The target was a bacterial protein containing a TetR-type helix-turn-helix domain. Its site was a largely hydrophobic surface formed by several helices and their adjoining loops.

Target sequence: MARPSRNLDRKLVSAARQMLPETGLSGLCVREVSRRAGVNPGMFHYLFKSKEAFRRRVLLEIYEDFLGSFREAAEGPGGPRVRLRRVLVAFARFARDSRVQYSLMVRELLNAQPDMFAFAQANFPRHIGVLMALMEECRRAKVVRSLPGPALCAFAMGTMALPNVAVTAMERNGLKRVLGRPFKDFAAELLSDEMIEARADMVLAGLAPVRRP

The starting design was a 75-residue minibinder that met this surface with two helices: NKEEEKKKIRKEFKKKFKELERQLMELVEMADEVEESGDEEKLEELLEKLAVAYGEANQLFYAIFMFIMNGPEDR

The predicted pose of the binder on its target:
């Protein structure tokens, strides 16, 4: 009376997400993903039309988790400045809490991985559109200066993402100590909630309208 | 063609990211030296290099942002 169904596909996706730090997107191997998930490799091909479809499903699930949190932050209560701040903090916290998966996705984009760029072009407009609309609200409310929306959004998101990318780069280069401190302590402080919130406030200050005498 | 131009642009992003990573490691070394010595002239040099690297990172993020948003074949 066994039903090999939706739970098996979720087990495969979960195993793949755990493997991404070691394999990257292009290096996911059906046999190893199946072995780690405890799923018969024959069932993999029953559940997914191709390896490419599976990789897209893995990326989509990671992205959907992010998108859900992002929309909640952007579309919840408060004025546009409050919501923008909350979005920046939520994004940075997601990047930190999903650092392995997030930083790997960023690195695959920068390594010219076509599958990752195609995924980004198909999906990233979904959250960027939310941010663009919120940024326009902020412009109308004079919370941010009158620059093109893409420039405001790229600056804000890039600045909030940079510490996580930097910590990942330091880790990949085997850095054990920074500024006389163990790397793990340095990274924990840099990515702390306190520093995330301070960084969001600095971004808002940098985006604020230029004062005129 | 457009696909070959996109491939060239993506490879340029890869090159710039590797350069930013190298700069980050250099900045970390300089920061350690400044922390040890307290040399204010070296601190000023560090801050100048940091500002340049940060500006280059923002330019790269903006270029990637625009490339992703203006990728016509997937939309």
């Amino acid at each position: 009376m066994a039903r090999p169904s939706r739970n098996l596909d979720r087990k495969l996706v979960s195993a793949a997400r755990q493997m991404l730090p070691e394999t990257g997107l292009s290096g996911l191997c059906v046999r190893e993903v199946s072995r780690r998930a405890g799923v018969n490799p024959g069932m993999f091909h029953y559940l997914f039309k191709s390896k490419e479809a599976f990789r897209r499903r893995v990326l989509l699930e990671i992205y959907e988790d992010f998108l859900g949190s992002f929309r909640e932050a952007a579309e919840g209560p408060g004025g546009p400045r409050v919501r923008l701040r909350r979005v920046l903090v939520a994004f940075a916290r997601f990047a930190r809490d999903s650092r392995v998966q997030y930083s790997l996705m960023v690195r695959e984009l920068l390594n010219a991985q076509p599958d990752m760029f195609a995924f980004a072009q198909a999906n990233f407009p979904r959250h960027i559109g939310v941010l663009m609309a919120l940024m326009e609200e902020c412009r109308r409310a004079k919370v941010v200066r009158s620059l093109p929306g893409p420039a405001l959004c790229a600056f804000a998101m890039g600045t909030m993402a940079l510490p996580n990318v930097a910590v990942t780069a330091m880790e990949r280069n085997g850095l054990k100590r920074v500024l006389g401190r163990p790397f793990k302590d340095f990274a924990a402080e840099l990515l702390s909630d306190e520093m995330i919130e301070a960084r969001a406030d600095m971004v808002l200050a940098g985006l604020a309208p230029v004062r005129r005498p | 063609n457009k696909e070959e131009e996109k491939k060239k642009i993506r490879k340029e992003f890869k090159k710039k990211f590797k350069e930013l990573e190298r700069q980050l490691m250099e900045l970390v070394e300089m920061a350690d030296e400044v922390e040890e010595s307290g040399d204010e002239e070296k601190l000023e040099e560090l801050l100048e290099k940091l500002a340049v690297a940060y500006g280059e990172a923002n330019q790269l993020f903006y270029a990637i942002f625009m490339f992703i948003m203006n990728g016509p074949e997937d939309r």

Every structure and outcome here reflects a computational prediction of the interface rather than a laboratory measurement. Each mutant was made from the best design so far and compared with it.

The first mutant changed the binder's Glu21 to Gln, Leu24 to Met and Val28 to Ser, and it ranked far worse. Along the binder's first helix, Glu21 had hydrogen-bonded to target Asn173, Leu24 had rested on target Ala166 and Met170, and Val28 had covered target Leu175. The mutant could not be placed reliably, so the loss could not be traced to one mutation.

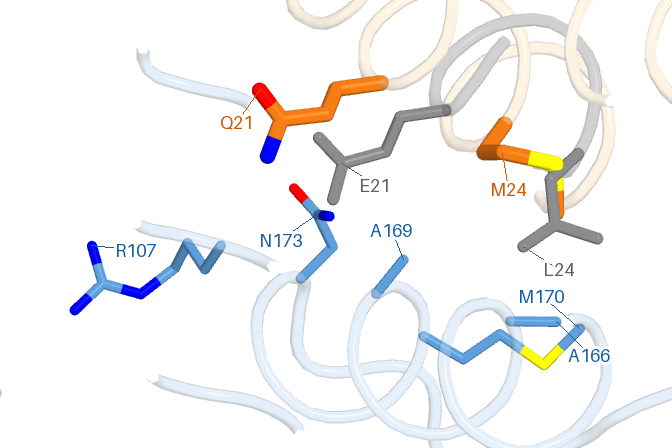
Glu21 to Gln and Leu24 to Met, with old side chains gray, new ones orange, and target residues including Ala166, Met170 and Asn173 blue. Here and below, any dashes link polar atoms that lie close in one sampled model; only those that persist from model to model count as bonds in the text.

With Glu21 to Trp and Tyr54 to Phe, the modelled interface deteriorated sharply, leaving no dependable pose. Tryptophan put a bulky ring where a carboxylate had been, while phenylalanine removed the hydroxyl of Tyr54, a second-helix residue that had hydrogen-bonded to target Thr159. Either could have been costly.

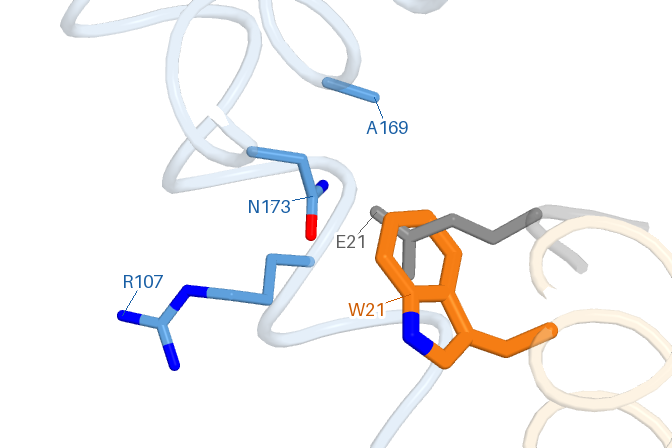
Glu21 to Trp beside target Arg107, Ala169 and Asn173.

Phe17 to Trp, Glu35 to Gln and Ile64 to Pro together scored below the starting design. Trp17 kept target Leu110 and added Val165, and Gln35 gained a hydrogen bond to the backbone of target Leu179. However, position 64 lost its faint contact with target Leu110, and binder Phe67 lost its backbone hydrogen bond to target Gln121. Proline may have disturbed the second helix.

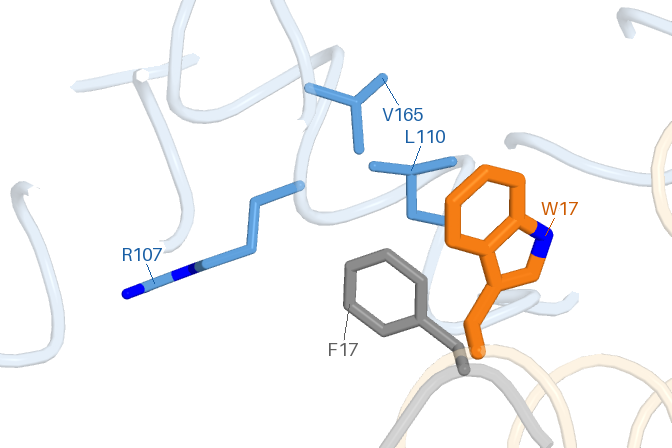
Phe17 to Trp near target Leu110 and Val165.

Changing Glu21 to Lys, Ala31 to Val and Asp32 to Trp was predicted to weaken binding greatly. The new contacts were uncertain, but the mutations reversed the charge beside target Asn173, added bulk near target Leu179 and removed the aspartate that had hydrogen-bonded to that leucine's backbone.

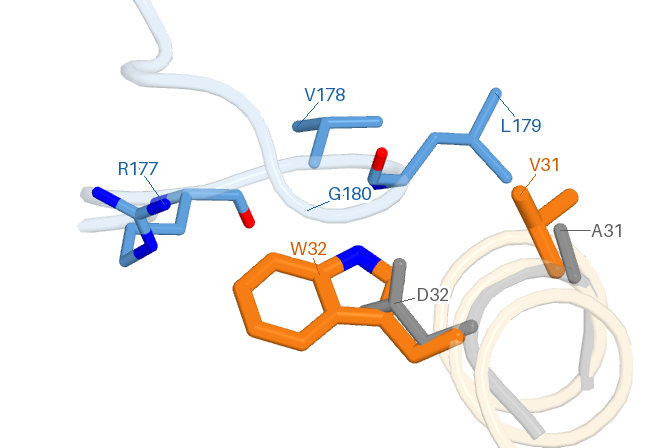
Asp32 to Trp and Ala31 to Val, overlaid on the earlier design's pose beside target residues Arg177 through Gly180.

The mutant carrying Arg10 to Leu and Val28 to Tyr ranked worse. Leu10 met target Ala112 and Phe117, as the arginine had, and Tyr28 reached target Val178 while keeping Leu175. These contacts did not explain the decline.

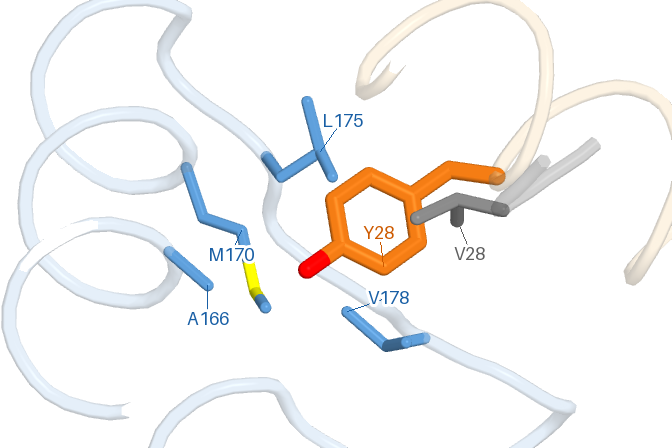
Val28 to Tyr among target Met170, Leu175 and Val178.

Ala31 to Tyr with Met69 to Tyr was expected to hurt. Tyr31 made fuller contact with target Leu179, and Tyr69 kept target Ile128 while trading Pro125 for Met132. Nearby, binder Asp32 and Phe67 lost their hydrogen bonds to the target, suggesting that the larger rings fitted at their neighbours' expense.

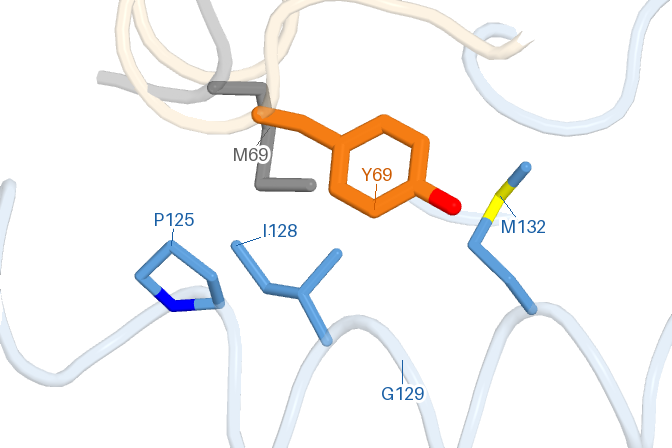
Met69 to Tyr near target Pro125, Ile128 and Met132.

Next came Glu21 to Ile and Phe65 to Tyr, which scored far below the starting design and gave no trustworthy placement. Isoleucine's side chain could not hydrogen-bond to target Asn173. Phe65, on the second helix, had occupied a nonpolar patch formed by target Ile128, Pro150, Cys153 and Ala154, where an added hydroxyl may have lacked room or a partner.

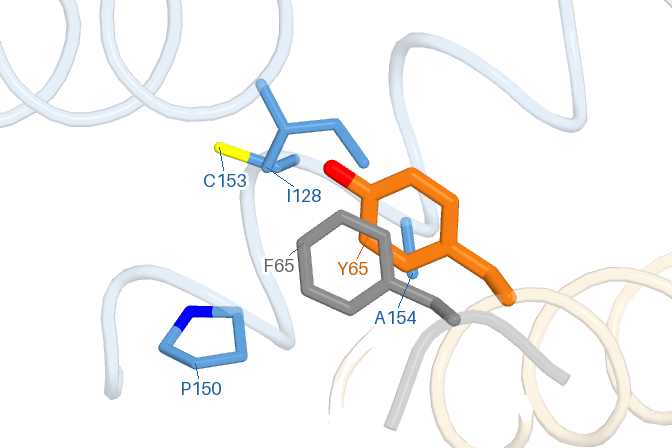
Phe65 to Tyr beside target Ile128, Pro150, Cys153 and Ala154.

The modelled interface deteriorated severely with Arg10 to Lys, Leu24 to Ile and Phe65 to Met. Each mutation preserved charge or hydrophobicity, yet no reliable complex emerged. Isoleucine branches closer to the backbone than leucine and may have fitted poorly against target Ala166 and Met170, although it was never tested alone.

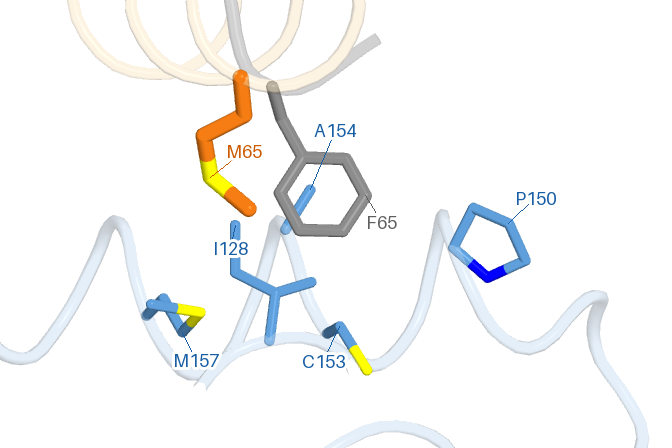
Phe65 to Met with target Ile128, Pro150, Cys153, Ala154 and Met157.

A mutant combining Phe13 to Ala, Asn58 to Asp and Phe65 to His ranked much worse, and its position on the target was unresolved. It removed a ring that had lain against target Phe117, introduced a charge near target Phe155 and Thr159, and offered a polar ring to the nonpolar patch around target Ile128.

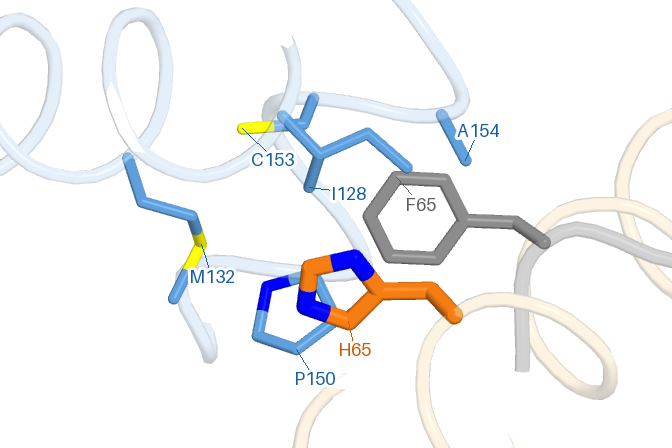
Phe65 to His near target Ile128, Met132, Pro150 and Cys153.

Asn58 to Val with Phe65 to Met was predicted to strengthen binding, and this mutant became the best design so far. Met65 kept all four of the phenylalanine's partners, while Val58 grazed target Ala154 and Phe155. Binder Tyr54 gained contact with target Phe155, and binder Ala57 with target Leu162. A nonpolar valine and a flexible methionine may have let the second helix settle more closely. Met65 had also appeared in a much poorer mutant, so its accompanying mutations evidently mattered.

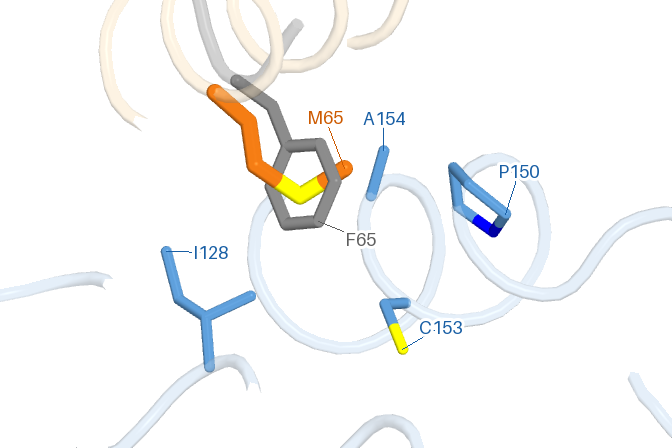
Phe65 to Met among target Ile128, Pro150, Cys153 and Ala154.

On that background, Glu21 to Lys, Leu24 to Glu and Phe61 to Leu scored far lower, with no credible pose. Glu21 had by now formed a salt bridge with target Arg172, which lysine would be expected to repel. Glu24 brought charge toward target Ala166 and Met170, and Leu61 offered less surface to target Ala154, Met157 and Gly158.

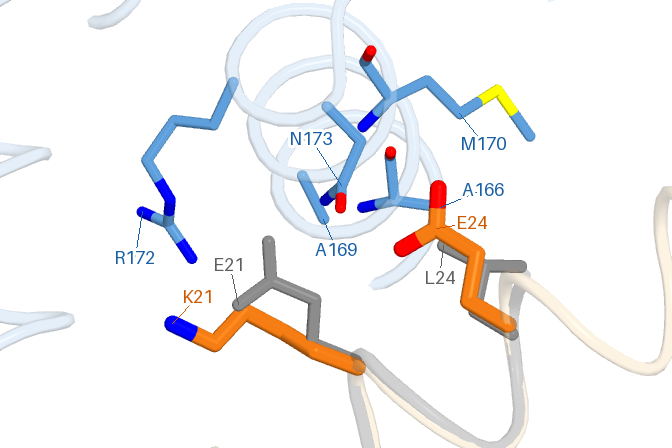
Leu24 to Glu and Glu21 to Lys, overlaid on the earlier design's pose near target Ala166, Met170, Arg172 and Asn173.

Met25 to Val and Phe61 to Tyr ranked far worse than the best design so far. Tyr61 kept the same partners, but the shorter Val25 lost target Met170 and Leu175, and binder Glu21 lost its hydrogen bond to target Asn173. Binder Phe17 and Val28 gained contacts, however, so the size of the drop was not well explained.

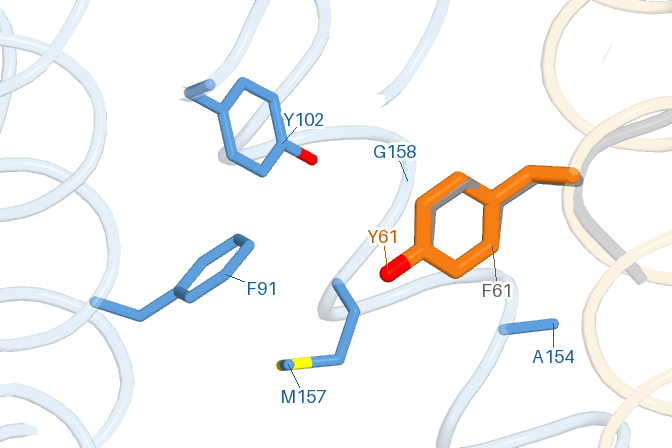
Phe61 to Tyr among target Phe91, Tyr102, Ala154, Met157 and Gly158.

With Arg10 to Leu, Phe61 to Tyr and Tyr62 to His, the modelled interface improved, and all three were carried forward. Leu10 stayed on target Phe117 and exchanged Pro114 for Ala112. Tyr61 held its contacts, while His62 kept target Ala151 and Ala154 but lost Pro150. Elsewhere, binder Lys6 replaced Phe13 against target Phe117, binder Lys14 hydrogen-bonded to target Asn111, and binder Phe17 reached target Val106. Both Leu10 and Tyr61 had featured in poorer mutants, so His62 or the combination may have been responsible.

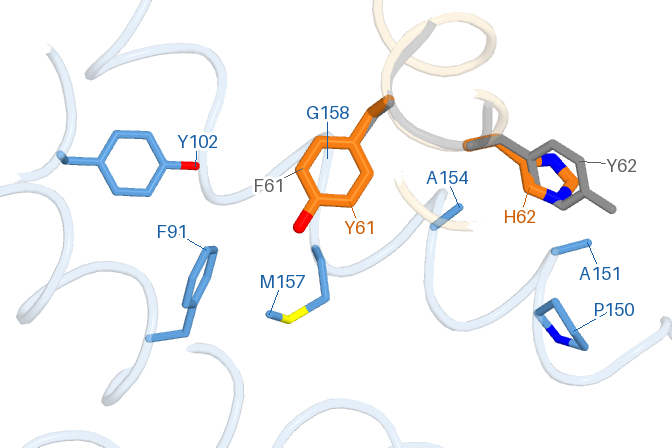
Phe61 to Tyr and Tyr62 to His near target Pro150, Ala151, Ala154 and Met157.

Phe13 to Leu with Glu35 to Tyr scored below that design. Position 13 still only brushed target Leu110, and Tyr35 extended from target Leu179 to Gly180. Binder His62 lost target Ala151, but other contacts appeared, leaving no clear cause.

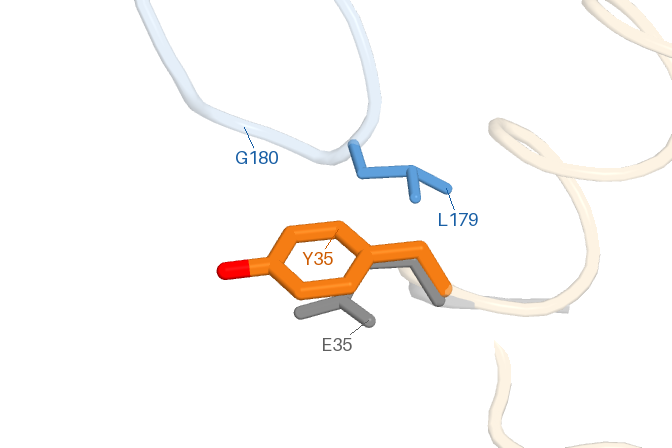
Glu35 to Tyr beside target Leu179 and Gly180.

Lys18 to Glu, Asp32 to Asn and Glu35 to Phe left the ranking essentially unchanged and were not kept. Position 18 had no lasting target contact with either charge. Asn32 preserved the hydrogen bond to the backbone of target Leu179, suggesting that this bond needed no charge, and Phe35 added target Gly180 without evident benefit.

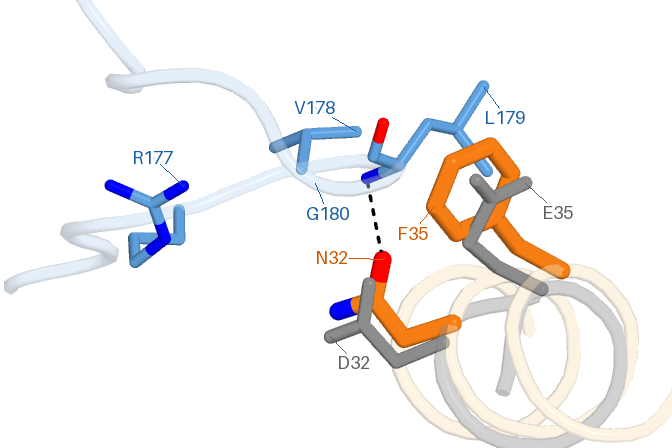
Asp32 to Asn and Glu35 to Phe along target residues Arg177 through Gly180.

Met25 to Val, Val28 to Gly and Tyr54 to His were together expected to help, and they were kept. Val25 lost target Met170 but lay against Ala169 and Asn173. Gly28 made only slight contacts, while binder Glu29 took over target Leu175 and binder Leu24 shifted from target Met170 to Leu162 and Val165. His54 retained the hydrogen bond to target Thr159 and touched Phe155 and Leu162. Smaller side chains may have allowed the first helix to reseat, which could explain why Val25 fared better here than it had alongside Val28 and Tyr54.

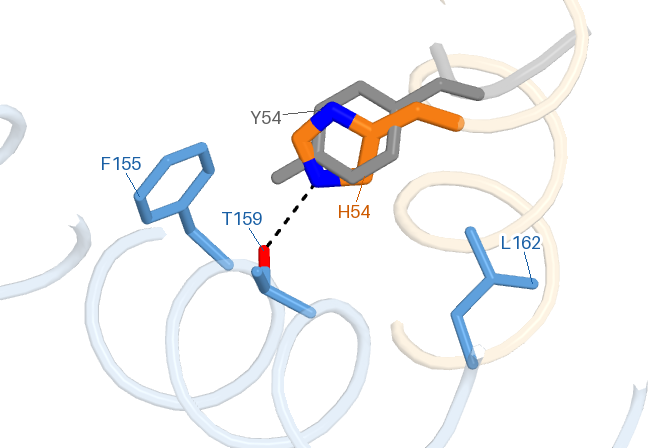
Tyr54 to His beside target Phe155, Thr159 and Leu162.

This mutant was the best overall, ranking far above the start with a confidently predicted interface. It carried Arg10 to Leu, Met25 to Val, Val28 to Gly, Tyr54 to His, Asn58 to Val, Phe61 to Tyr, Tyr62 to His and Phe65 to Met.

Final sequence: NKEEEKKKILKEFKKKFKELERQLVELGEMADEVEESGDEEKLEELLEKLAVAHGEAVQLYHAIMMFIMNGPEDR

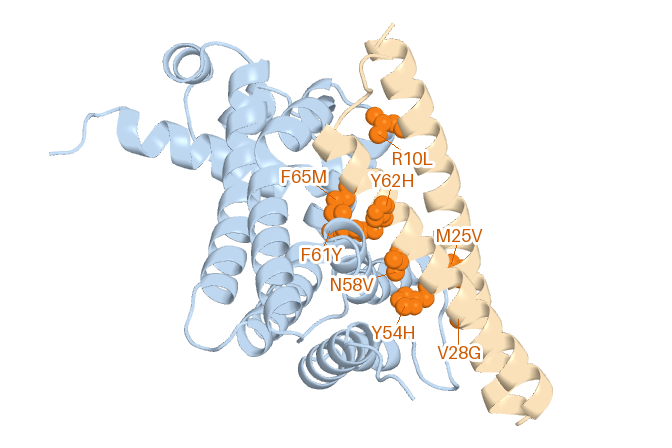
The whole final complex, with the target pale blue, the binder pale orange and side chains that differ from the start as orange spheres.

For this target, the predictions favored a broad hydrophobic face with a few polar anchors. On the binder's first helix, that meant nonpolar side chains at 10, 17 and 24, facing target Phe117, Leu110 and Ala166 respectively, and small residues at 25 and 28 in combination with His54. On the second, it meant valine at 58 by target Phe155, an aromatic ring at 61 over target Gly158, and hydrophobic residues at 65, 68 and 69 around target Phe124 and Ile128. The anchors were glutamate at 21 for target Arg172, a hydrogen-bonding residue at 32 for the backbone of target Leu179, and a polar ring at 54 for target Thr159.

The predictions disfavored every mutant that replaced Glu21 or Leu24, as well as those with polar rings at 65, proline at 64 or tyrosine at 28, 31, 35 or 69. Because mutations always came in groups, these preferences applied most securely to the combinations tested.